Tuning a minibinder against a nuclear transport factor 2 family protein

The target was a nuclear transport factor 2 family protein from Actinomycetota.

Target sequence: MGSTSPTTGIARPEIEEFWETWLQINRDVEKTGDWRPMAEWYAEDATYGWMYSPDEHFMAVGRDQIRDWAIGIEMDGFDGWHYDYVCTVIDETKAMVIGFWKQRSGITDDETGKEYEILGLGGSWFGLKRVAEGADAGQIKIDWQRDWFDMPSTAATFMKILKDGKASEKLLERMSVTGHGVPGHYHLKDLPSTVWPPPVERGDHTTQEAPR

Starting binder sequence: EVLGDPDVSKKAIRTAIIIAFLFVNYLIPADDDDKKSTFDFNVDGKKYEADVHAFTDDDERKFKLKVKKLK

A model of the two together, with the target as the first chain:
């Protein structure tokens, strides 16, 4: 057992165990195409966001929005897609994990016999906390998550799938869902919580601050 | 803005719109405020060509799209 960090109350072995379990549940949900069961790994007041473009940001505030939006609606249509984690970085003093991943589509490219793959790296940055009170008291949960994407590489792969006529109707429907009227999509000025920089210093990240 | 040849299916138009959106929002530089491109794509075994004209109007990136069926 490693020592517990004085500022987080979480030891490195606990972070490593959490992360291994997280990776396993991620592999399990990819088989079903429904990521919503992973919502239980987030604190009730967690925030989860990313940027689609300078003018379009995603944010979910609280476990319910994370379940329904971030790993719900935003993931619907990606049946068969896989996130392969290729590198992990742990900052044990702040109880943070950074996982770098690549995406595989599960759709076979007839020209190569291999599945379409997004060539760029994306990643997820997690801040963990030990829940102080409530039904989850004493448990380690994700306090915040921020994702980044290689959007040019992502767009190029999506365009190739589309140009080749290989997108399913469900994937086409998902790709058609964009814009600021979609749940969790905001202009920068309307964000309920800041996406970048991440809340690494563990302030109150569940309320809107005016973006600059 | 989408202009379709009468021979173009609704699915082909939707596919072209998605391709154009991805191109315009992610694959041209932010400071390139007028861009034209042509791409070919397949829907249900049929080939199509799309002409995309991306431009900036009133600080918004927009596009016009023309789609025609190929042999």
């Amino acid at each position: 057992m490693g020592s517990t960090s004085p500022t987080t109350g979480i030891a490195r072995p606990e972070i490593e165990e959490f992360w291994e379990t997280w990776l396993q549940i991620n592999r399990d949900v990819e088989k079903t195409g429904d990521w919503r069961p992973m919502a239980e790994w987030y604190a009730e007041d967690a925030t989860y966001g990313w940027m689609y473009s300078p003018d379009e940001h995603f944010m979910a505030v609280g476990r319910d929005q994370i379940r329904d939006w971030a790993i719900g609606i935003e993931m619907d249509g990606f049946d068969g897609w896989h996130y392969d984690y290729v590198c992990t970085v742990i900052d044990e003093t702040k109880a943070m994990v950074i996982g770098f991943w690549k995406q595989r589509s599960g759709i076979t490219d007839d020209e190569t016999g291999k599945e379409y793959e997004i060539l760029g790296l994306g990643g997820s940055w997690f801040g963990l906390k030990r829940v102080a009170e409530g039904a989850d008291a004493g448990q380690i949960k994700i306090d915040w998550q921020r994702d980044w994407f290689d959007m040019p590489s992502t767009a190029a792969t999506f365009m190739k799938i589309l140009k080749d006529g290989k997108a399913s109707e469900k994937l086409l429907e998902r790709m058609s869902v964009t814009g600021h009227g979609v749940p969790g999509h905001y202009h920068l000025k309307d964000l309920p919580s800041t996406v970048w920089p991440p809340p690494v210093e563990r302030g109150d990240h569940t309320t809107q601050e005016a973006p600059r | 803005e989408v202009l379709g040849d009468p021979d173009v299916s609704k699915k082909a138009i939707r596919t072209a719109i998605i391709i154009a959106f991805l191109f315009v929002n992610y694959l041209i530089p932010a400071d390139d405020d007028d861009k034209k491109s042509t791409f070919d794509f397949n829907v249900d075994g049929k080939k199509y060509e799309a002409d995309v004209h991306a431009f900036t109007d009133d600080d918004e990136r927009k596009f016009k799209l023309k789609v025609k069926k190929l042999k």

Every structure and binding outcome described here was predicted by computation rather than measured.

The first mutant carried F23W, in the binder's helix, where F23 rested against the target's M159. Given this substitution, the binder was predicted to bind better. W23 still touched M159, while binder L27 lost its contact with target A155. The larger indole ring may have covered the methionine more fully, though no new contact accounted for the gain. This mutant became the parent, the design on which further substitutions were made.

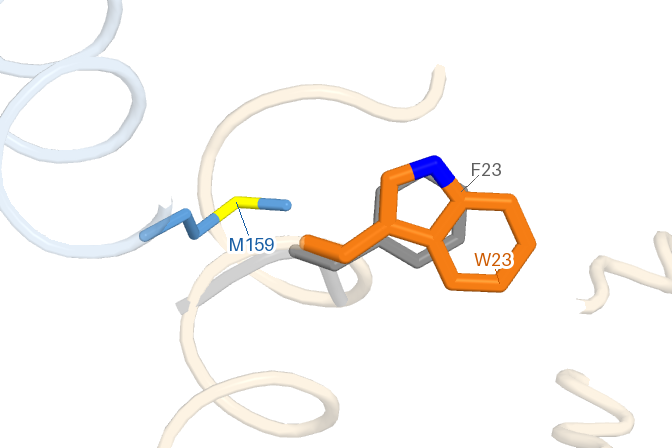
F23W beside target M159, with the old side chain in gray, the new one in orange and target residues in blue. These views use one predicted model apiece and draw its polar contacts as dashes; the text counts only contacts that most of the models share.

The next mutant combined T15V, I18D and I19A in the helix with F41Y in the second strand. On the target, T15 had touched L162, I18 had touched L162 and M175, I19 had reached M159, L162 and K163, and F41 had lain against K163. Predicted affinity fell sharply. V15 added target L172 and Y41 stayed on K163, but A19 kept only M159, and D18 put a charge against L162 and M175. Burying a carboxylate while shrinking its hydrophobic neighbor was a plausible cause, though the substitutions were not separated. The parent was kept.

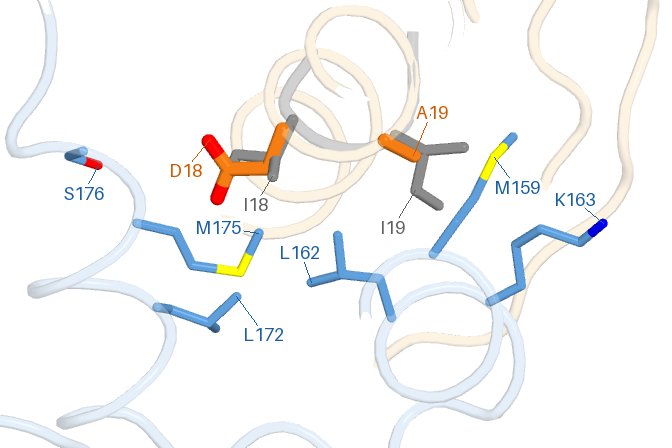
I18D and I19A with target M159, L162, K163 and M175.

N42Q lengthened a second-strand residue that hydrogen-bonded to the backbone of target K163 through both its own backbone and its side chain. The substitution had essentially no effect on modelled binding. Q42 kept the backbone bond, while its side chain moved over to touch target D164 and bond to that residue's backbone. One polar contact had apparently been traded for an equivalent one, and N42 stayed.

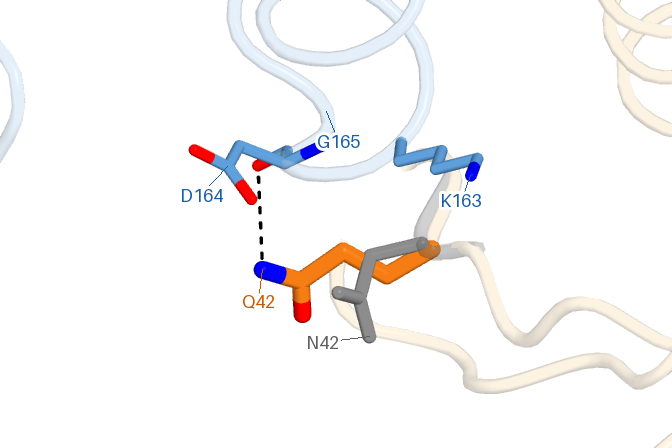
N42Q near target K163, D164 and G165.

F41Y was then tried alone, adding a hydroxyl to the ring that lay against target K163. The binder was expected to bind about as well as before. Y41 made the same contact, suggesting that either ring could sit along the lysine's hydrocarbon chain. The parent did not change.

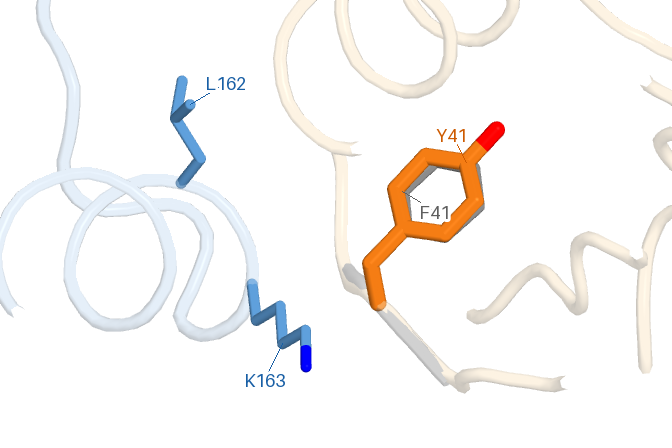
F41Y beside target L162 and K163.

Y26L replaced a tyrosine in the binder's helix that hydrogen-bonded to the backbone of target Y52 and packed against M151 and A155. Computed affinity went down. L26 held on to A155 alone, and binder L22 lost its own contact with that alanine. Leucine has no hydroxyl and a shorter reach, which probably explained the loss of Y52 and M151. The tyrosine was retained.

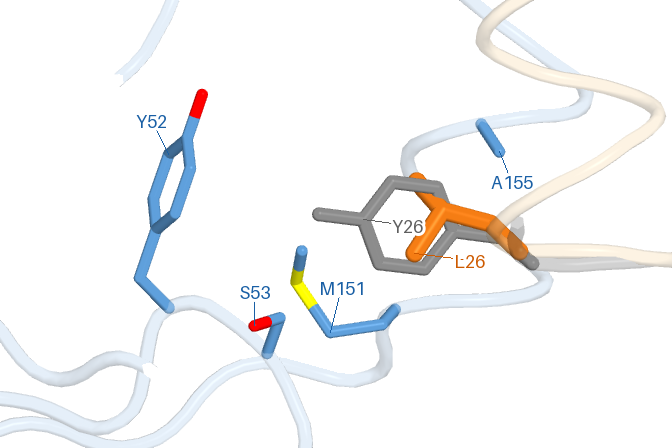
Y26L with target Y52, S53, M151 and A155.

Another mutant brought together R14E, W23F, T56V and D57E. In the helix, R14 had formed a salt bridge with target E169 and W23 had touched M159, while the binder's T56 and D57, in the third strand, had no lasting target contact. The combination impaired predicted binding and was dropped. E14 lost the bridge, F23 still touched M159, and V56 and E57 stayed clear of the target. Placing an acid near E169 could have hurt, but so could undoing the earlier tryptophan gain.

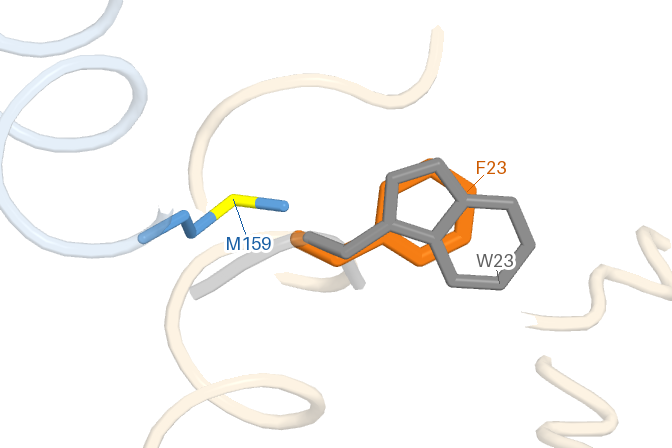
W23F next to target M159.

K11P and D40Y came next. K11, early in the binder's helix, had a salt bridge to target E169 and leaned on L172, whereas D40 in the second strand only grazed K163. This mutant was predicted to bind much worse. P11 made no stable target contact, Y40 still only grazed K163, and binder I19 and F39 came away from that lysine. Proline removed a positive charge and may also have distorted the helix, although Y40 could have shared the blame. Neither was kept.

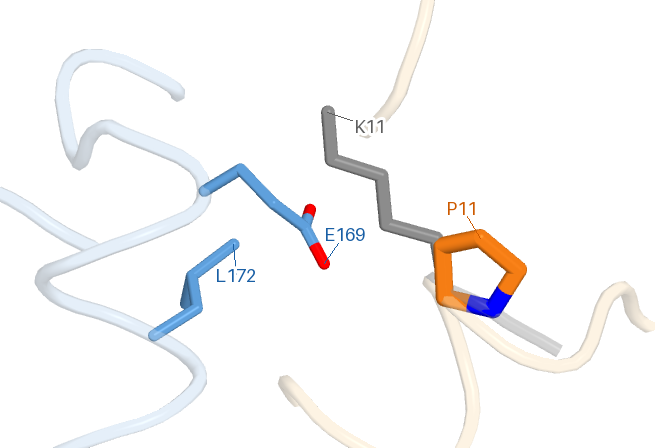
K11P with target E169 and L172.

The following mutant carried E1G, T15V, F21Y and V67I. In the helix, T15 had packed against target L162 and F21 had just brushed T178. The binder's E1 and V67, in its first and last strands, had no persistent target contact. Predicted affinity rose, and this became the parent. V15 touched target L172 as well as L162, Y21 settled against T178, and G1 and I67 remained off the interface. Binder L27 picked up target A155 and A156, while I19 and F39 lost K163. Valine is shaped like threonine but lacks the hydroxyl, so it plausibly suited the leucines better, though no single substitution could be credited.

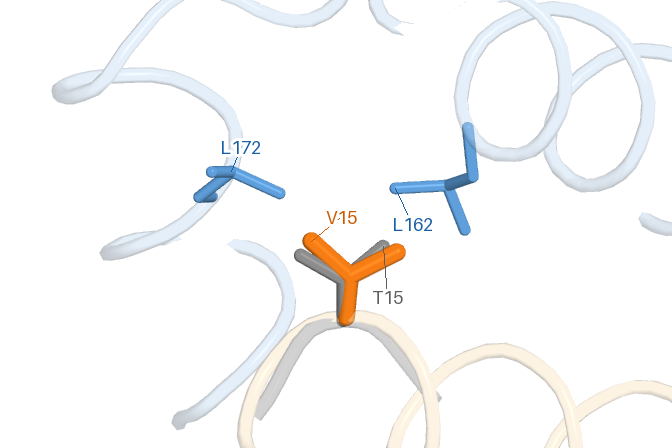
T15V with target L162 and L172.

D59G removed a side chain from a binder loop that made no steady contact with the target. Modelled binding was practically unaffected. G59 made no contact either, so the lost charge and added flexibility probably lay too far from the interface to matter. The parent kept D59.

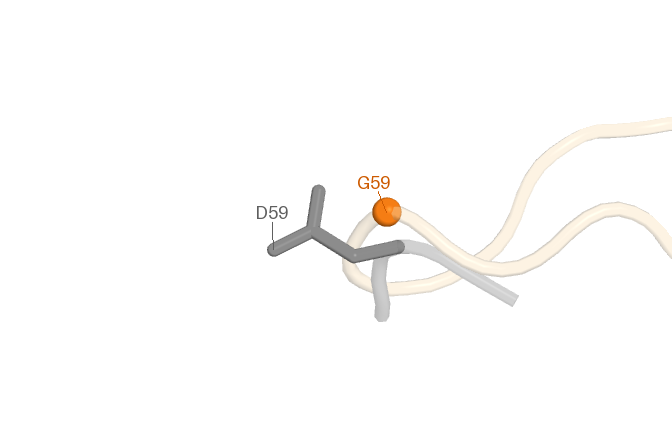
D59G, with no target residue close enough to be drawn.

I19Y, Y21W and Y26R in the helix were then combined with F41Y in the second strand. On the target, I19 had touched M159 and L162, Y21 had touched T178, Y26 had engaged Y52, M151 and A155, and F41 had touched K163. The binder was expected to bind far worse. It could not be placed reliably on the target, so there were no new contacts to interpret. Crowding at positions 19 and 21 and the loss of the ring at 26 were all possible causes. The mutant was discarded.

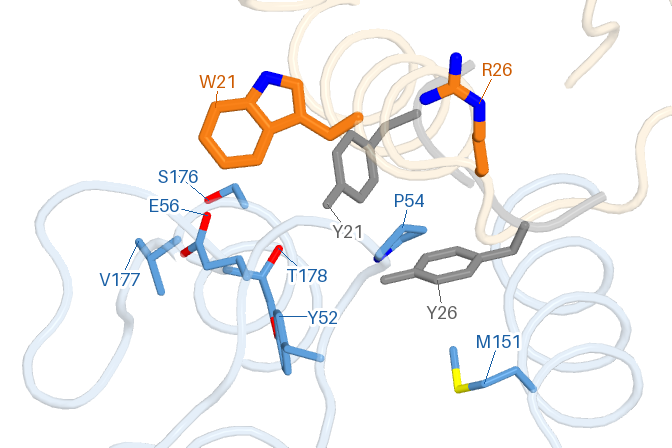
Y21W and Y26R with target Y52, E56, M151 and T178.

I19N and L22G altered the middle of the binder's helix, where I19 lay on target M159 and L162, and L22 on A155, F158 and M159. Computed affinity dropped steeply. N19 touched M159 and K163 but not L162, G22 hardly reached A155 and M159, and binder L27 lost target A155 and A156. The pair probably hollowed out the hydrophobic center of the interface, and glycine may also have loosened the helix. The parent stood.

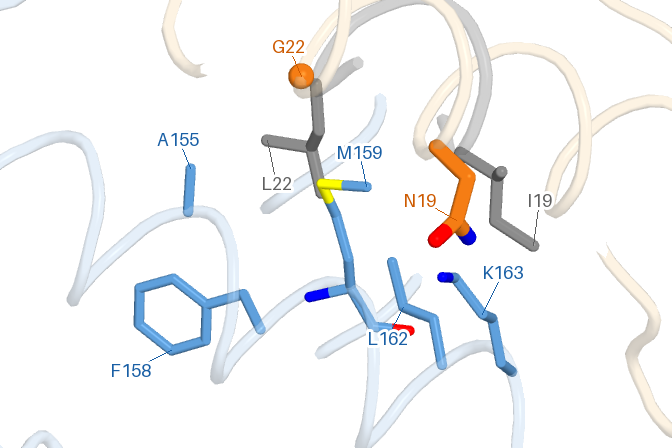
I19N and L22G facing target A155, F158, M159, L162 and K163.

The next pair was K11V in the helix and D40R in the second strand. In this parent, K11 packed against target L172 and D40 skimmed K163. The substitutions weakened predicted binding and were not carried forward. V11 scarcely reached L172, R40 remained at the fringe of K163, and binder I19 lost target M159. Valine may have been too short, or arginine may have been unwelcome beside a lysine.

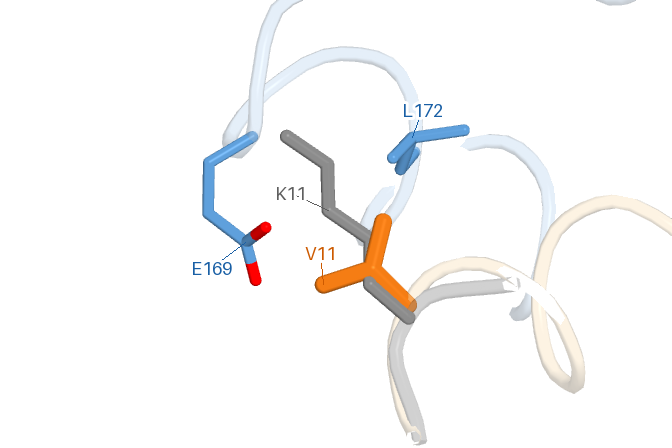
K11V near target E169 and L172.

R14E and L27F in the helix were joined by F39L and N42K in the second strand. R14 had bridged to target E169, L27 had touched P152, A155 and A156, F39 had rested on M159, and N42 had bonded to the backbone of K163. This mutant was predicted to bind much more weakly. E14 lost the bridge, F27 traded P152 for M159, and L39 only brushed K163. K42 kept the backbone bond and touched target D164, but lost the side-chain bond. Charge reversal at 14 was again a suspect, though only one of several. The parent remained.

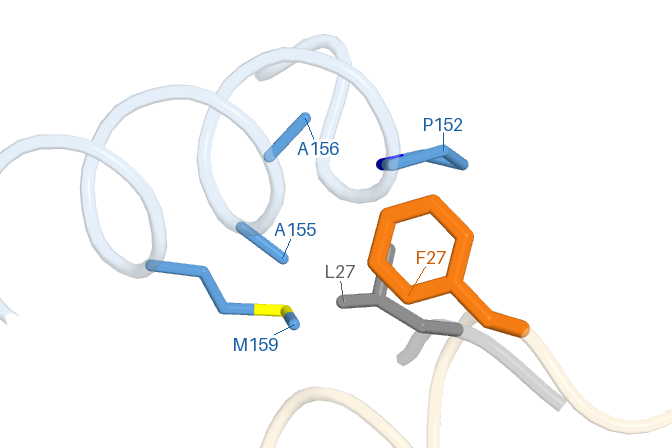
L27F with target P152, A155, A156 and M159.

R14H and F39R changed the helix residue that paired with target E169 and the strand residue that lay on target M159. Predicted affinity plunged, and no trustworthy bound arrangement emerged. Histidine is shorter than arginine and mostly uncharged, so it was unlikely to sustain the salt bridge, while R39 may have been repelled by target K163. Both substitutions were left behind.

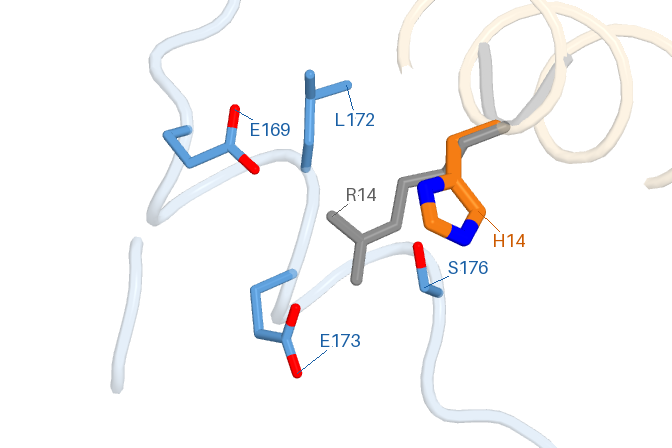
R14H, laid onto the parent's pose, with target E169, L172, E173 and S176.

The next mutant carried I19R and L27F in the helix, with F39D and N42T in the second strand. On the target, I19 had touched M159 and L162, L27 had touched P152, A155 and A156, F39 had touched M159, and N42 had bonded to K163. The set made little difference to modelled binding, so the parent was kept. R19 hydrogen-bonded to the backbone of M159 and lay along L162 and K163, while F27 again swapped P152 for M159. D39 and the unchanged binder D40 formed salt bridges with K163, and T42 made backbone bonds to K163 and G165. These polar gains may have offset lost packing, including that of binder L22 on target F158.

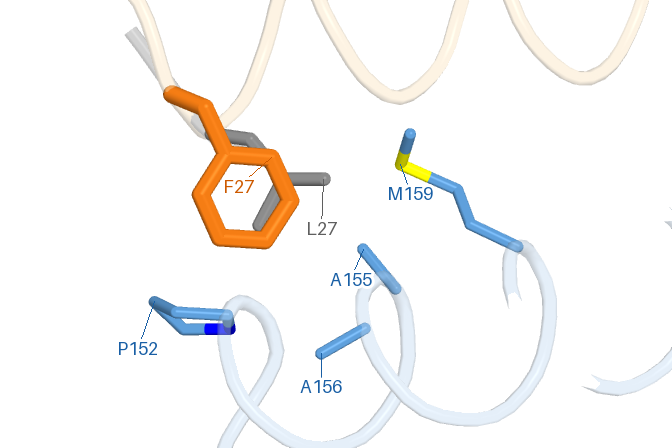
L27F against target P152, A155, A156 and M159.

I18G was paired with F41Y. I18 in the helix had packed against target L162 and M175, and F41 in the second strand against K163. The binder was expected to bind worse. G18 lost M175 and barely reached L162, while Y41 kept K163. Since F41Y alone had been neutral in an earlier parent, the missing isoleucine was the likelier cause. The mutant was set aside.

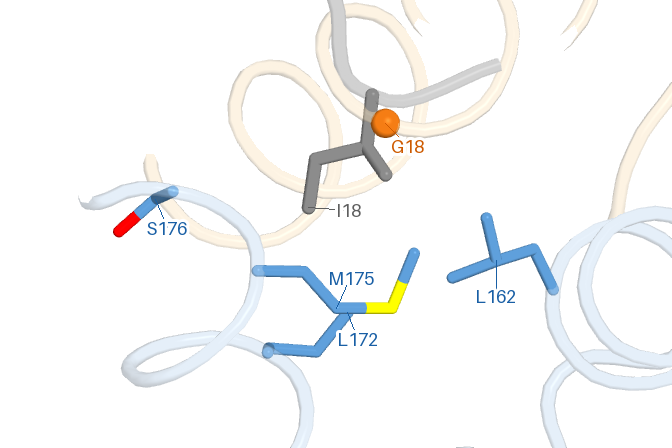
I18G with target L162, L172, M175 and S176.

I19M was also paired with F41Y. I19 had rested on target M159 and L162, and F41 on K163. Predicted affinity went up, and this mutant replaced the parent. M19 and Y41 kept the same partners, and binder F39 regained target K163. The earlier neutral result for F41Y pointed toward methionine, whose flexible, unbranched chain may have fitted more snugly, but the contacts alone did not explain the gain.

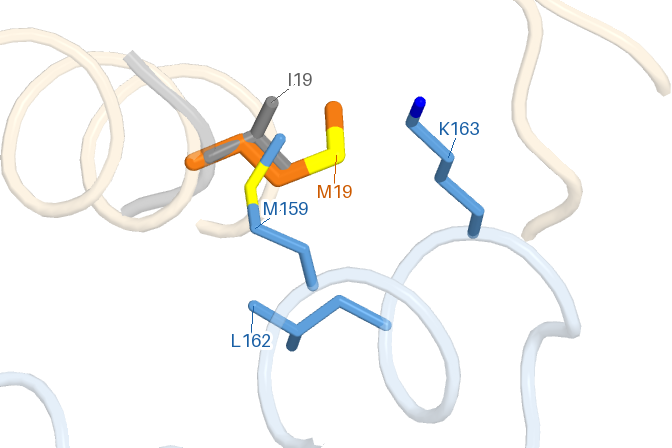
I19M with target M159, L162 and K163.

That last mutant was the best design overall, with a confidently modelled interface and far better predicted binding than the start. It carried E1G, T15V, I19M, F21Y, F23W, F41Y and V67I. In its model, Y21 also hydrogen-bonded to target E56, while W23 was no longer among the steady contacts.

Final binder sequence: GVLGDPDVSKKAIRVAIIMAYLWVNYLIPADDDDKKSTFDYNVDGKKYEADVHAFTDDDERKFKLKIKKLK

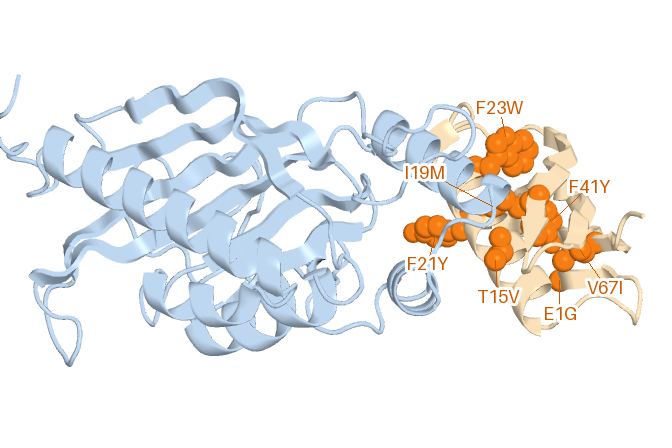
The final complex, with the target in pale blue, the binder in pale orange and side chains that differ from the start as orange spheres.

For this target, the predictions favored a binder helix with a well-filled hydrophobic face. V15, I18, M19, L22 and L27 covered the target's helical surface around A155, F158, M159, L162, L172 and M175. Tryptophan was preferred to phenylalanine at 23, and tyrosine to leucine at 26, where it could reach the backbone of target Y52. At the edges, the favored design had R14 paired with target E169, a long side chain at 11 against L172, and tyrosine at 21 by T178 and E56, though these were only tested in combinations.

The binder's second strand, running past target K163, appeared more forgiving. Either phenylalanine or tyrosine served at 41, asparagine or glutamine served at 42, and an acid at 39 was tolerated in a mutant that also had arginine at 19. The predictions argued against shrinking positions 18, 19 or 22, putting an acid at 18, placing proline at 11, or giving up R14 or Y26. Most of those warnings came from mutants with several substitutions, so the evidence was firmer for the overall pattern than for any one position.